Antibody Fv design against a Pseudomonas DUF1652 domain-containing protein

Target sequence: MALNHSEIERLFAKHMPICSCQAKSHDDGTTTLRFTHRDTHDTLTLDAMPDGQLQTERSIQRLCLTLEGEFTSLLARRDAPASRHG

Starting Fv, with heavy and light chains each numbered sequentially: VH: QVQLQESGPGLVKPSETLSLTCTVSGGEMQIHYSSWIRQPPGKGLEWIGYILPLGFTQYNPSLKSRVTISVDTAKNQFSLNLNSVTAADTAVYYCARRRLRLQIDGHPPEPKDVWGQGTPVTVSS VL: DIVMTQSPLSLPVTPGEPASMSCRSSQSGSKNEDRGGQDWYLQKPGQSPQLLIYLGSKLYSGVSDRFSGSGSGTNFTLKISRVEAEDVGVYYCMQSSVNPYTFGPGTKVDIK

Structure prediction before any mutation:
Amino acid sequence: MALNHSEIERLFAKHMPICSCQAKSHDDGTTTLRFTHRDTHDTLTLDAMPDGQLQTERSIQRLCLTLEGEFTSLLARRDAPASRHG
Amino acid sequence: QVQLQESGPGLVKPSETLSLTCTVSGGEMQIHYSSWIRQPPGKGLEWIGYILPLGFTQYNPSLKSRVTISVDTAKNQFSLNLNSVTAADTAVYYCARRRLRLQIDGHPPEPKDVWGQGTPVTVSS
Amino acid sequence: DIVMTQSPLSLPVTPGEPASMSCRSSQSGSKNEDRGGQDWYLQKPGQSPQLLIYLGSKLYSGVSDRFSGSGSGTNFTLKISRVEAEDVGVYYCMQSSVNPYTFGPGTKVDIK
């Protein structure tokens, strides 16, 4: 049984607790995922996550390991001296 | 800077398996589409499929029964296996990598689209 | 599958003049959101494809601003404001909204 939006959001929040998650499915076979960092309120949006990556808790858990690294890395690059203005 | 290089045999016999490896050099984001694309002689580009670092794959339905794409993140490599080849599989094979579309506070990073030089493969009957 | 078509298939050009080519998809990949993946690639003779335009209209880094992309839904246009000799090659449109990703047949640009 495919996971609905609420289950996807709950599983991301469970396995990546530093963030809350909003999910919006689209009729093109992808889902937009918006993560909000609970402490800094910075956001990370994945515009076109293939639905196949969101079918099980295991796949979501594995994504969370990668996404925490990506989120941290992208925020660090945004805050680096060459790009810092916000 | 990221660079991609295809490797593998340039000649494959009919009915055998075509195996290619793409080696990625340079540091990158961990979430990418790693793709294989081919171009038969004198023809256009055909998407074969992609793999995400966690192993999720999507394949062109016309090839799905014969194709496997795999990734070895420890070696920064991803591979293509195409079974039961025929002369119709003769092409230049490209590997390519592109960042999954991400936005930070509504500002998407550039896609970081990178292609290998391509490797010609001939299936000789 | 989304079928991409391109027009014209052959485009002779004169250096210094503008050029335009179009791409059509058999169905829309995304509704009026900036979520659809429509790209333009140039394959120069003997080279691998290189990205020019992504998301329909966004110019890829390092690409001359003589190139511009427009369109949405099922109709897309690539324009070159002033053609230069290095623009010779085959221009492919690609959709990456719906699997399988598909390329158009290409528009071959040659100097007259």
């Amino acid at each position: 049984m495919a996971l609905n939006h609420s289950e996807i959001e709950r599983l991301f929040a469970k396995h990546m607790p530093i963030c809350s998650c909003q999910a919006k499915s689209h009729d093109d076979g992808t889902t937009t995922l918006r993560f909000t960092h609970r402490d800094t309120h910075d956001t990370l949006t994945l515009d076109a996550m293939p639905d196949g990556q969101l079918q099980t808790e295991r796949s979501i858990q594995r994504l969370c390991l990668t996404l925490e690294g990506e989120f941290t890395s992208l925020l660090a690059r945004r805050d680096a001296p060459a790009s810092r203005h916000g | 800077q990221v660079q991609l290089q295809e490797s593998g045999p340039g000649l494959v016999k009919p009915s055998e398996t075509l195996s290619l490896t793409c080696t990625v050099s340079g540091g990158e984001m961990q979430i990418h589409y790693s793709s294989w694309i081919r171009q038969p002689p004198g023809k256009g580009l055909e998407w074969i499929g992609y793999i995400l670092p966690l192993g999720f794959t999507q394949y062109n339905p016309s090839l799905k029964s014969r194709v496997t794409i795999s990734v070895d993140t420890a070696k920064n490599q991803f591979s293509l296996n195409l079974n039961s080849v025929t002369a119709a599989d003769t092409a230049v094979y490209y590997c390519a990598r592109r960042r999954l579309r991400l936005q930070i506070d509504g500002h998407p990073p550039e896609p970081k689209d990178v292609w290998g030089q391509g490797t010609p493969v001939t299936v000789s009957s | 599958d989304i079928v991409m078509t391109q027009s014209p298939l052959s485009l002779p050009v004169t250096p210094g003049e503008p050029a335009s080519m179009s791409c059509r998809s058999s169905q829309s990949g995304s509704k009026n959101e900036d979520r659809g993946g429509q790209d333009w690639y140039l394959q120069k003779p003997g080279q691998s494809p290189q990205l020019l335009i992504y998301l329909g209209s966004k110019l890829y880094s390092g690409v001359s601003d003589r190139f511009s992309g427009s369109g949405s839904g099922t109709n897309f246009t690539l324009k070159i404001s002033r053609v230069e000799a290095e623009d010779v090659g085959v221009y492919y449109c690609m959709q990456s909204s719906v699997n399988p990703y598909t390329f158009g047949p290409g528009t071959k640009v040659d100097i007259k």

All structures and binding outcomes here are computed predictions, and none comes from an experiment.

Step 1. The first swap is heavy Gln103→Arg in CDR-H3. The starting design has no reliable pose, so the glutamine's contacts are unknown. Predicted binding is about the same, and the start remains the current lead. Arg103 pairs its backbone with target Thr45 and forms a salt bridge with target Asp47, but this favorable chemistry brings no clear gain.

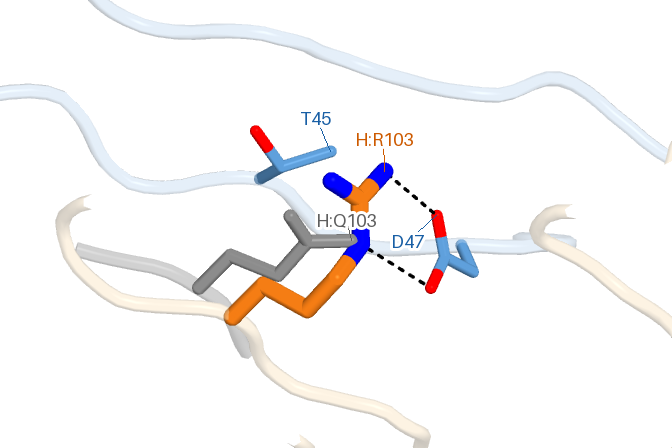
Heavy Gln103→Arg near target Thr45 and Asp47, with the old side chain gray, the new one orange and target residues blue. Only one of the repeated predictions is pictured each time, with dashes for its possible hydrogen bonds; the text goes by what most predictions agree on, which may be fewer bonds.

Step 2. Heavy Met29→Gln changes a CDR-H1 residue whose contacts are likewise unknown. The variant ranks level with the current lead and is not kept. Gln29 only grazes target Glu70, probably too lightly to matter.

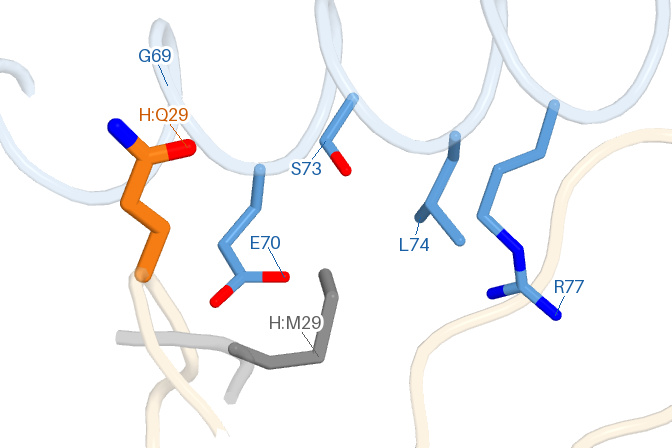
Heavy Met29→Gln near target Glu70, Ser73, Leu74 and Arg77.

Step 3. Heavy Ile104→Asp puts a charge in place of a hydrophobic CDR-H3 side chain with no established partners. The swap is predicted to impair binding and is dropped. Neither design docks convincingly, so contacts cannot explain the loss.

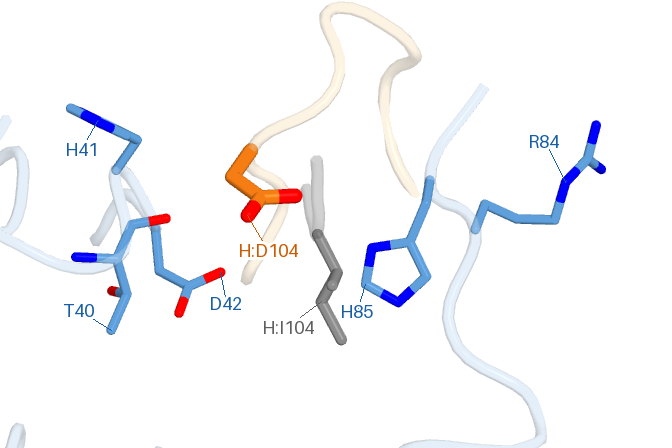
Heavy Ile104→Asp near target Thr40, His41 and Asp42, with the old binder laid onto the new pose.

Step 4. Light Gly29→Pro/Ser30→Thr alters neighboring CDR-L1 residues, again without known contacts. Predicted affinity hardly moves, and the current lead stands. The pose stays uncertain, leaving no structural lesson.

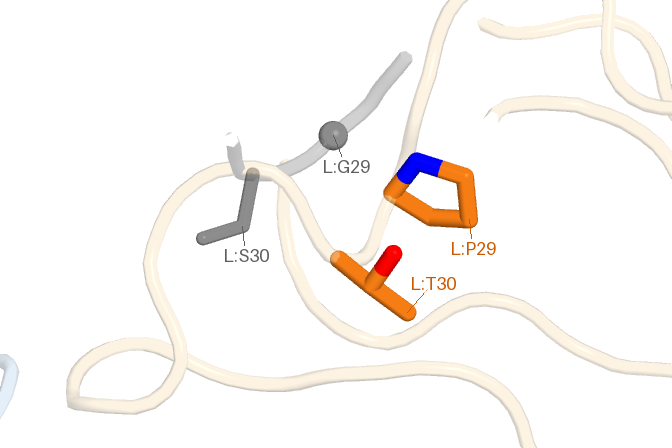
Light Gly29→Pro/Ser30→Thr, with the old binder laid onto the new pose and no target residue close enough to draw.

Step 5. Heavy Leu54→Asn/Leu100→Met replaces leucines in CDR-H2 and CDR-H3, neither reliably placed on the target. The pair comes out ahead in the prediction and becomes the current lead. In a now well-defined pose, Asn54 hydrogen-bonds to target Gln53 and rests against Arg62, while Met100 lies on target Met49 and Pro50. An amide plausibly suits the polar patch and a flexible methionine the nonpolar one, though their contributions cannot be separated.

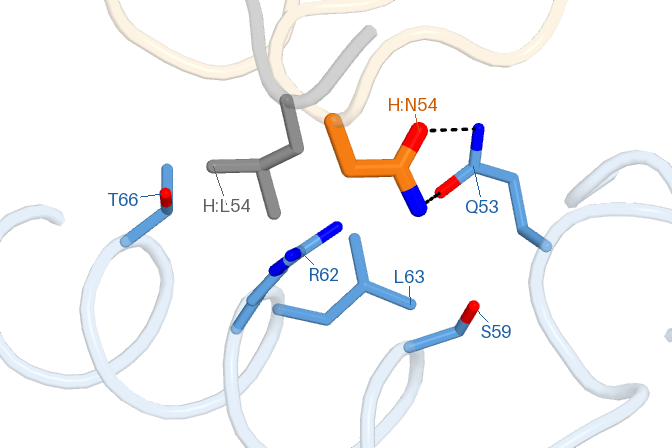
Heavy Leu54→Asn near target Gln53, Ser59, Arg62 and Thr66.

Step 6. Heavy Tyr33→Asn/Phe56→Ile/Leu102→Gly/Gly106→Phe spans all three heavy loops. Phe56 covers target Pro50, Gly52 and Gln53, and Leu102 sits against target Leu44 and Leu46. Tyr33 brushes target Ala48 and Pro50, and Gly106 brushes target Thr43. Predicted affinity falls sharply, and the set is discarded. The pose becomes unreliable. Removing Leu102's hydrophobic contact is one plausible cause, but any of the swaps could contribute.

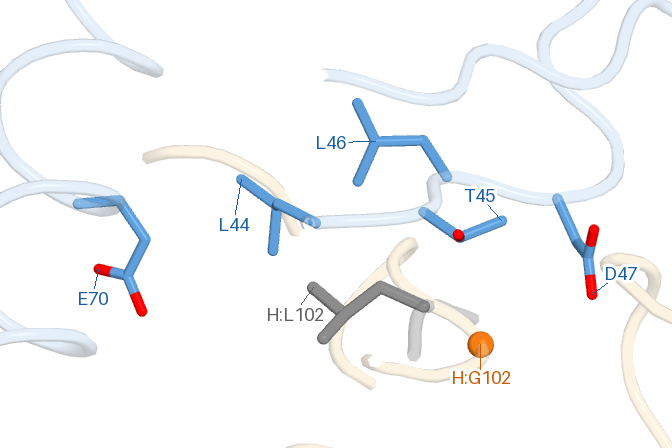
Heavy Leu102→Gly near target Leu44, Thr45, Leu46 and Asp47.

Step 7. Heavy Arg101→Phe replaces a CDR-H3 residue that holds target Asp47 through both a salt bridge and a backbone hydrogen bond. The variant ranks worse and is set aside. It has no dependable pose. A rigid aromatic ring may fit poorly beside Asp47, and it cannot preserve the charge pairing this lead uses.

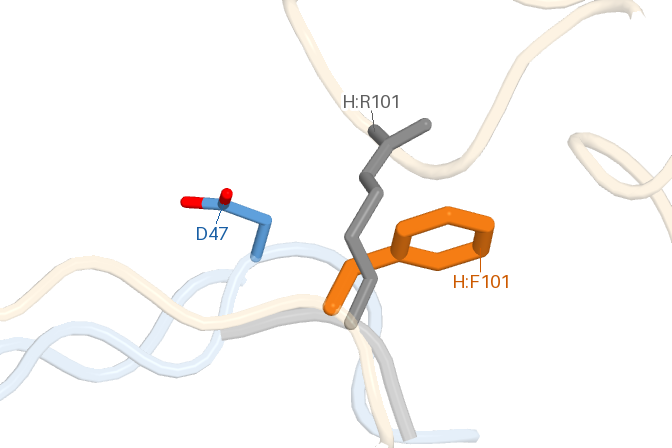
Heavy Arg101→Phe near target Asp47.

Step 8. Heavy Tyr33→His shrinks the CDR-H1 ring that lightly touches target Ala48 and Pro50. This design is predicted to bind far better and takes over as the current lead. His33 itself makes no steady target contact. Elsewhere, heavy Arg99 gains a salt bridge with target Glu70 and light Arg35 settles against target Asp47, while heavy Arg101 loses its backbone bond to Asp47. The benefit appears indirect, perhaps because the smaller ring lets neighboring loops seat differently.

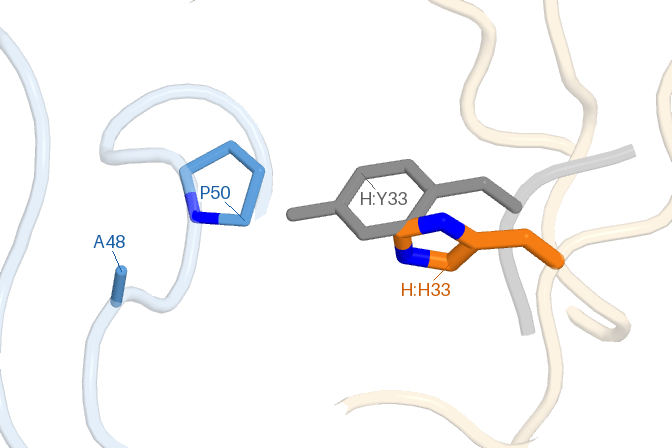
Heavy Tyr33→His near target Ala48 and Pro50.

Step 9. The next set is heavy Met29→Lys/Gln30→Thr/Pro53→Asn/Pro109→Trp. The first three old residues skim the target helix at Thr66 or Glu70, and Pro109 in CDR-H3 rests on target Leu74. The variant comes out far behind in the prediction and is rejected. Thr30 gains a backbone hydrogen bond to Glu70, which Lys29 only grazes, but Asn53 and Trp109 find no steady partner. Heavy Arg99 loses its bridge to Glu70, and heavy Gln103 its bond to target Asp47. Replacing both prolines may reshape the loops, though no swap is isolated.

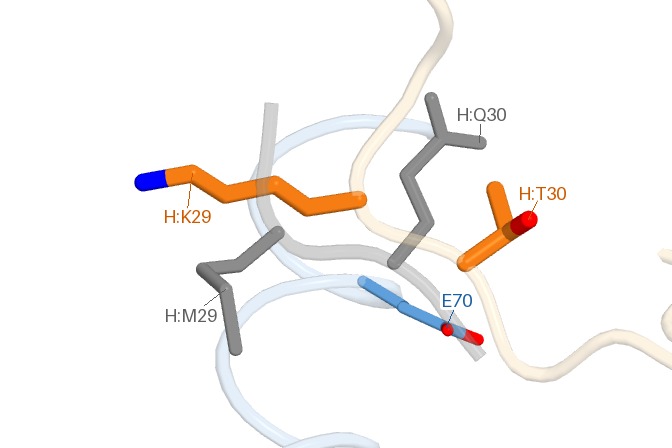
Heavy Met29→Lys/Gln30→Thr near target Glu70.

Step 10. Heavy Gln103→Tyr replaces a residue that pairs its backbone with target Thr45 and hydrogen-bonds to target Asp47. The model ranks it far worse, so the current lead stays. Tyr103 keeps the backbone pairing but loses the Asp47 bond. The pose shifts, and heavy CDR-H2 gives up contacts with target Gly52 and Gln53. This position seems to favor a flexible hydrogen-bond donor over a bulky ring.

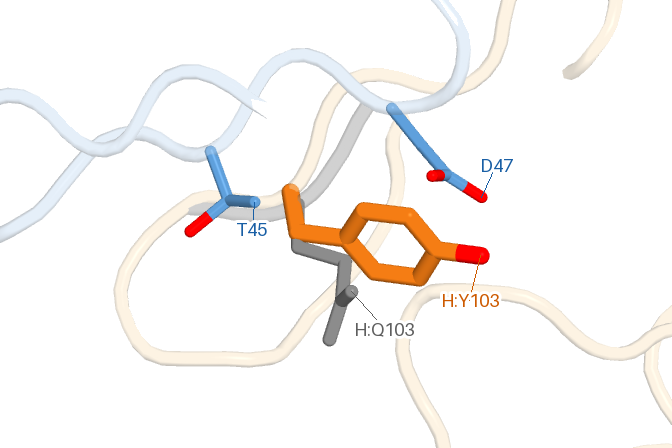
Heavy Gln103→Tyr near target Thr45 and Asp47.

Step 11. Heavy His33→Tyr/Gln103→Arg changes the histidine, which has no steady target partner, and the glutamine bonded to target Thr45 and Asp47. Predicted affinity drops steeply, and neither swap is kept. Arg103 forms its salt bridge with Asp47, Tyr33 again brushes target Ala48 and Pro50, and heavy Pro109 leaves target Leu74. Given steps 1 and 8, the returning tyrosine is the likelier cause.

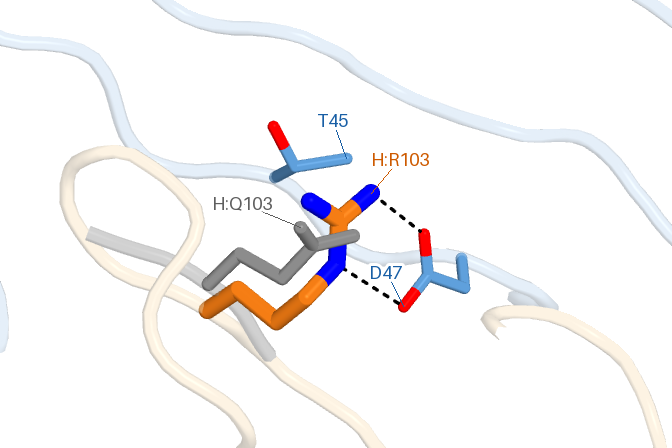
Heavy Gln103→Arg near target Thr45 and Asp47.

Step 12. Heavy Ile31→Leu/Asp105→Pro/Lys112→Gln is combined with light Lys31→Leu. Ile31 nestles against target Thr66, Leu67 and Glu70, while Asp105 hydrogen-bonds to target Thr43 and bridges to Arg78. Heavy Lys112 lies near the like-charged target Arg77, and light Lys31 grazes target Asp27. The combination ranks far worse and is dropped. No trustworthy pose remains. Proline lacks a backbone NH and could disrupt pairing with Thr43, although the other swaps may share the blame.

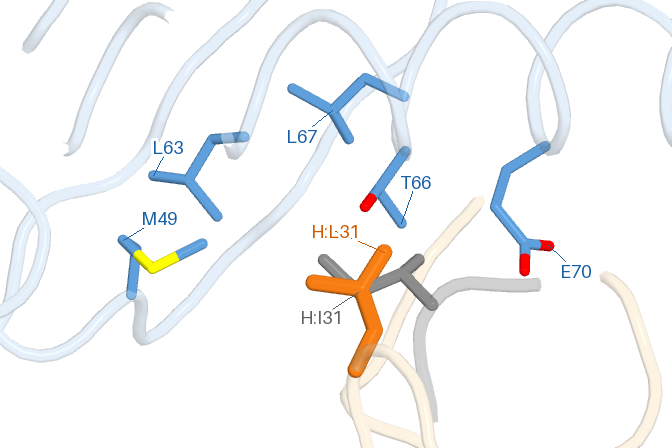
Heavy Ile31→Leu near target Leu63, Thr66, Leu67 and Glu70.

Step 13. Heavy Asp105→Asn neutralizes the residue that bonds to target Thr43 and Arg78 but also sits close to the negative target Asp42. Predicted binding is essentially unchanged, and the current lead is retained. Asn105 keeps the Thr43 bonds and adds a hydrogen bond to Asp42, while the Arg78 salt bridge disappears. Relieved repulsion probably offsets lost attraction.

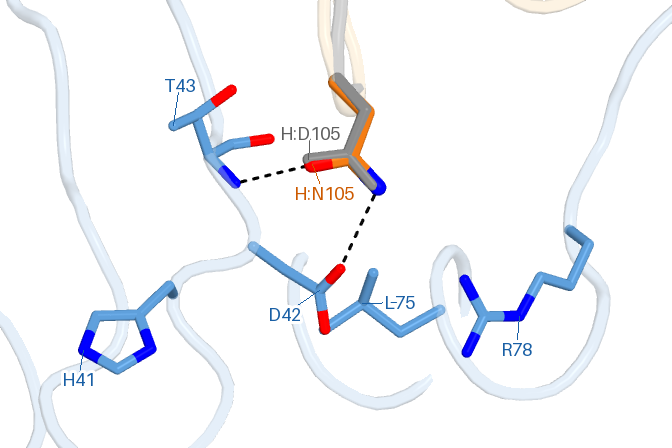
Heavy Asp105→Asn near target Asp42, Thr43 and Arg78.

Step 14. Heavy Glu28→Thr/Gln58→Arg/Arg99→Tyr is joined by light Arg35→Val. Glu28 forms a salt bridge with target Arg77, Arg99 forms one with target Glu70, and Gln58 skims target Pro50. Light Arg35 bridges to target Asp28, bonds to Thr30 and leans on His26 and Asp47. The set is predicted to impair binding severely and is discarded. Its pose is uncertain, plausibly because several charge pairs vanish together.

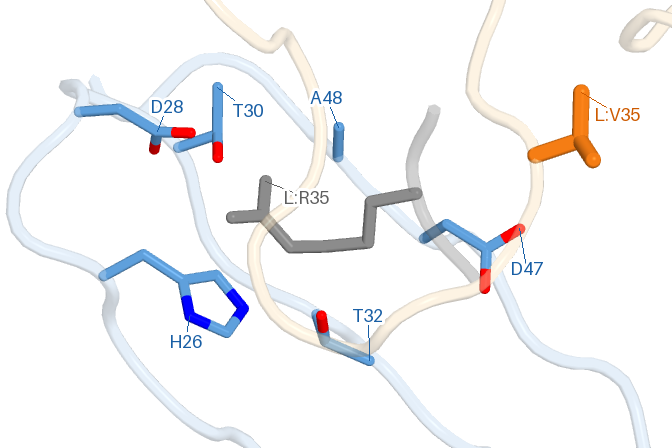
Light Arg35→Val near target His26, Asp28, Thr30 and Asp47, with the variant laid onto the earlier design's pose.

Step 15. Heavy Phe56→Asp comes with light Asp34→Glu. The phenylalanine covers target Pro50, Gly52 and Gln53, and the aspartate just reaches target Asp47. The pair is predicted to bind worse and is not adopted. Asp56 keeps only faint contact with Gly52 and Gln53, and Glu34 brings its negative charge close to Asp47. Lost packing and added repulsion may both contribute.

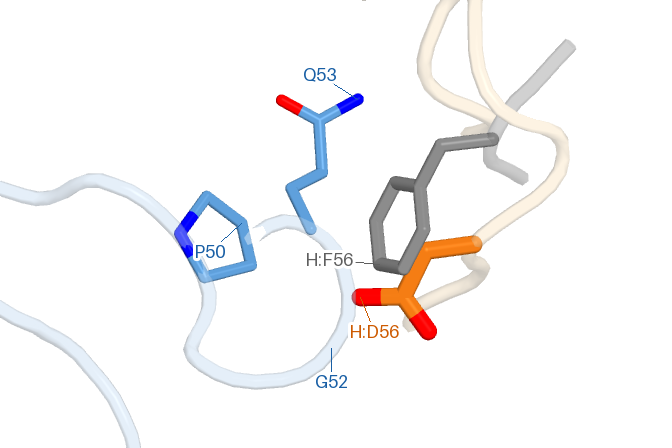
Heavy Phe56→Asp near target Pro50, Gly52 and Gln53.

Step 16. Heavy Arg101→Leu/Gln103→Arg/Asp105→Asn/Pro109→Val reworks CDR-H3. Arg101 now only skims target residues Thr45 to Ala48. Gln103 bonds to target Thr45 and Asp47, Asp105 engages target Thr43 and Arg78, and Pro109 rests on target Leu74. Predicted affinity rises, and this becomes the current lead. Leu101 lies against Asp47, Arg103 forms a salt bridge with it, Asn105 bonds to target Asp42 and Thr43, and Val109 maintains the Leu74 contact. Heavy Gln30 gains a backbone bond to target Gln53 as heavy Asn54 loses its own bond there. Moving the positive charge to a position that engages Asp47 may help. However, Arg103 and Asn105 were each neutral alone, so no single swap earns the credit.

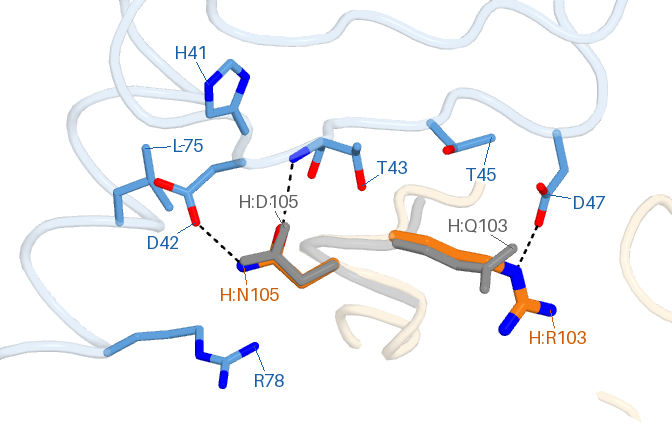
Heavy Gln103→Arg/Asp105→Asn near target Asp42, Thr43, Thr45, Asp47 and Arg78.

The step 16 design is the best overall and is predicted to bind far better than the start, with a confidently modelled interface. It carries heavy Tyr33→His/Leu54→Asn/Leu100→Met/Arg101→Leu/Gln103→Arg/Asp105→Asn/Pro109→Val.

Final sequences: VH: QVQLQESGPGLVKPSETLSLTCTVSGGEMQIHHSSWIRQPPGKGLEWIGYILPNGFTQYNPSLKSRVTISVDTAKNQFSLNLNSVTAADTAVYYCARRRMLLRINGHPVEPKDVWGQGTPVTVSS VL: DIVMTQSPLSLPVTPGEPASMSCRSSQSGSKNEDRGGQDWYLQKPGQSPQLLIYLGSKLYSGVSDRFSGSGSGTNFTLKISRVEAEDVGVYYCMQSSVNPYTFGPGTKVDIK

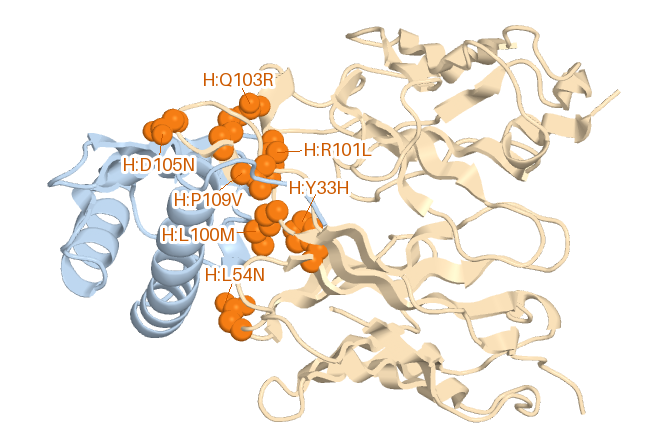
The final complex, with the target pale blue, the binder pale orange and side chains that differ from the start as orange spheres.

The predictions favor a CDR-H3 that runs along the target strand, pairing the backbones of heavy 103 and 105 with target Thr45 and Thr43. Hydrophobic side chains at heavy 100, 102, 104 and 109 cover target Leu44, Leu46, Met49, Pro50, Phe71 and Leu74. Arginines at heavy 99, heavy 103 and light 35 meet target Glu70, Asp47 and Asp28, respectively, while heavy 105 accepts Asn or Asp. Heavy Ile31 rests on the target helix, and heavy Asn54 and Phe56 supply an amide and a ring beside target Gly52. At heavy 33, histidine is strongly favored over tyrosine despite making no steady contact.

The predictions disfavor Phe at heavy 101, Tyr at heavy 103 and Asp at heavy 104. On the weaker evidence of combined swaps, they also argue against proline at heavy 105, removing the salt-bridging arginines or the nonpolar side chains at heavy 56 and 102, and bringing negative charge close to target Asp47.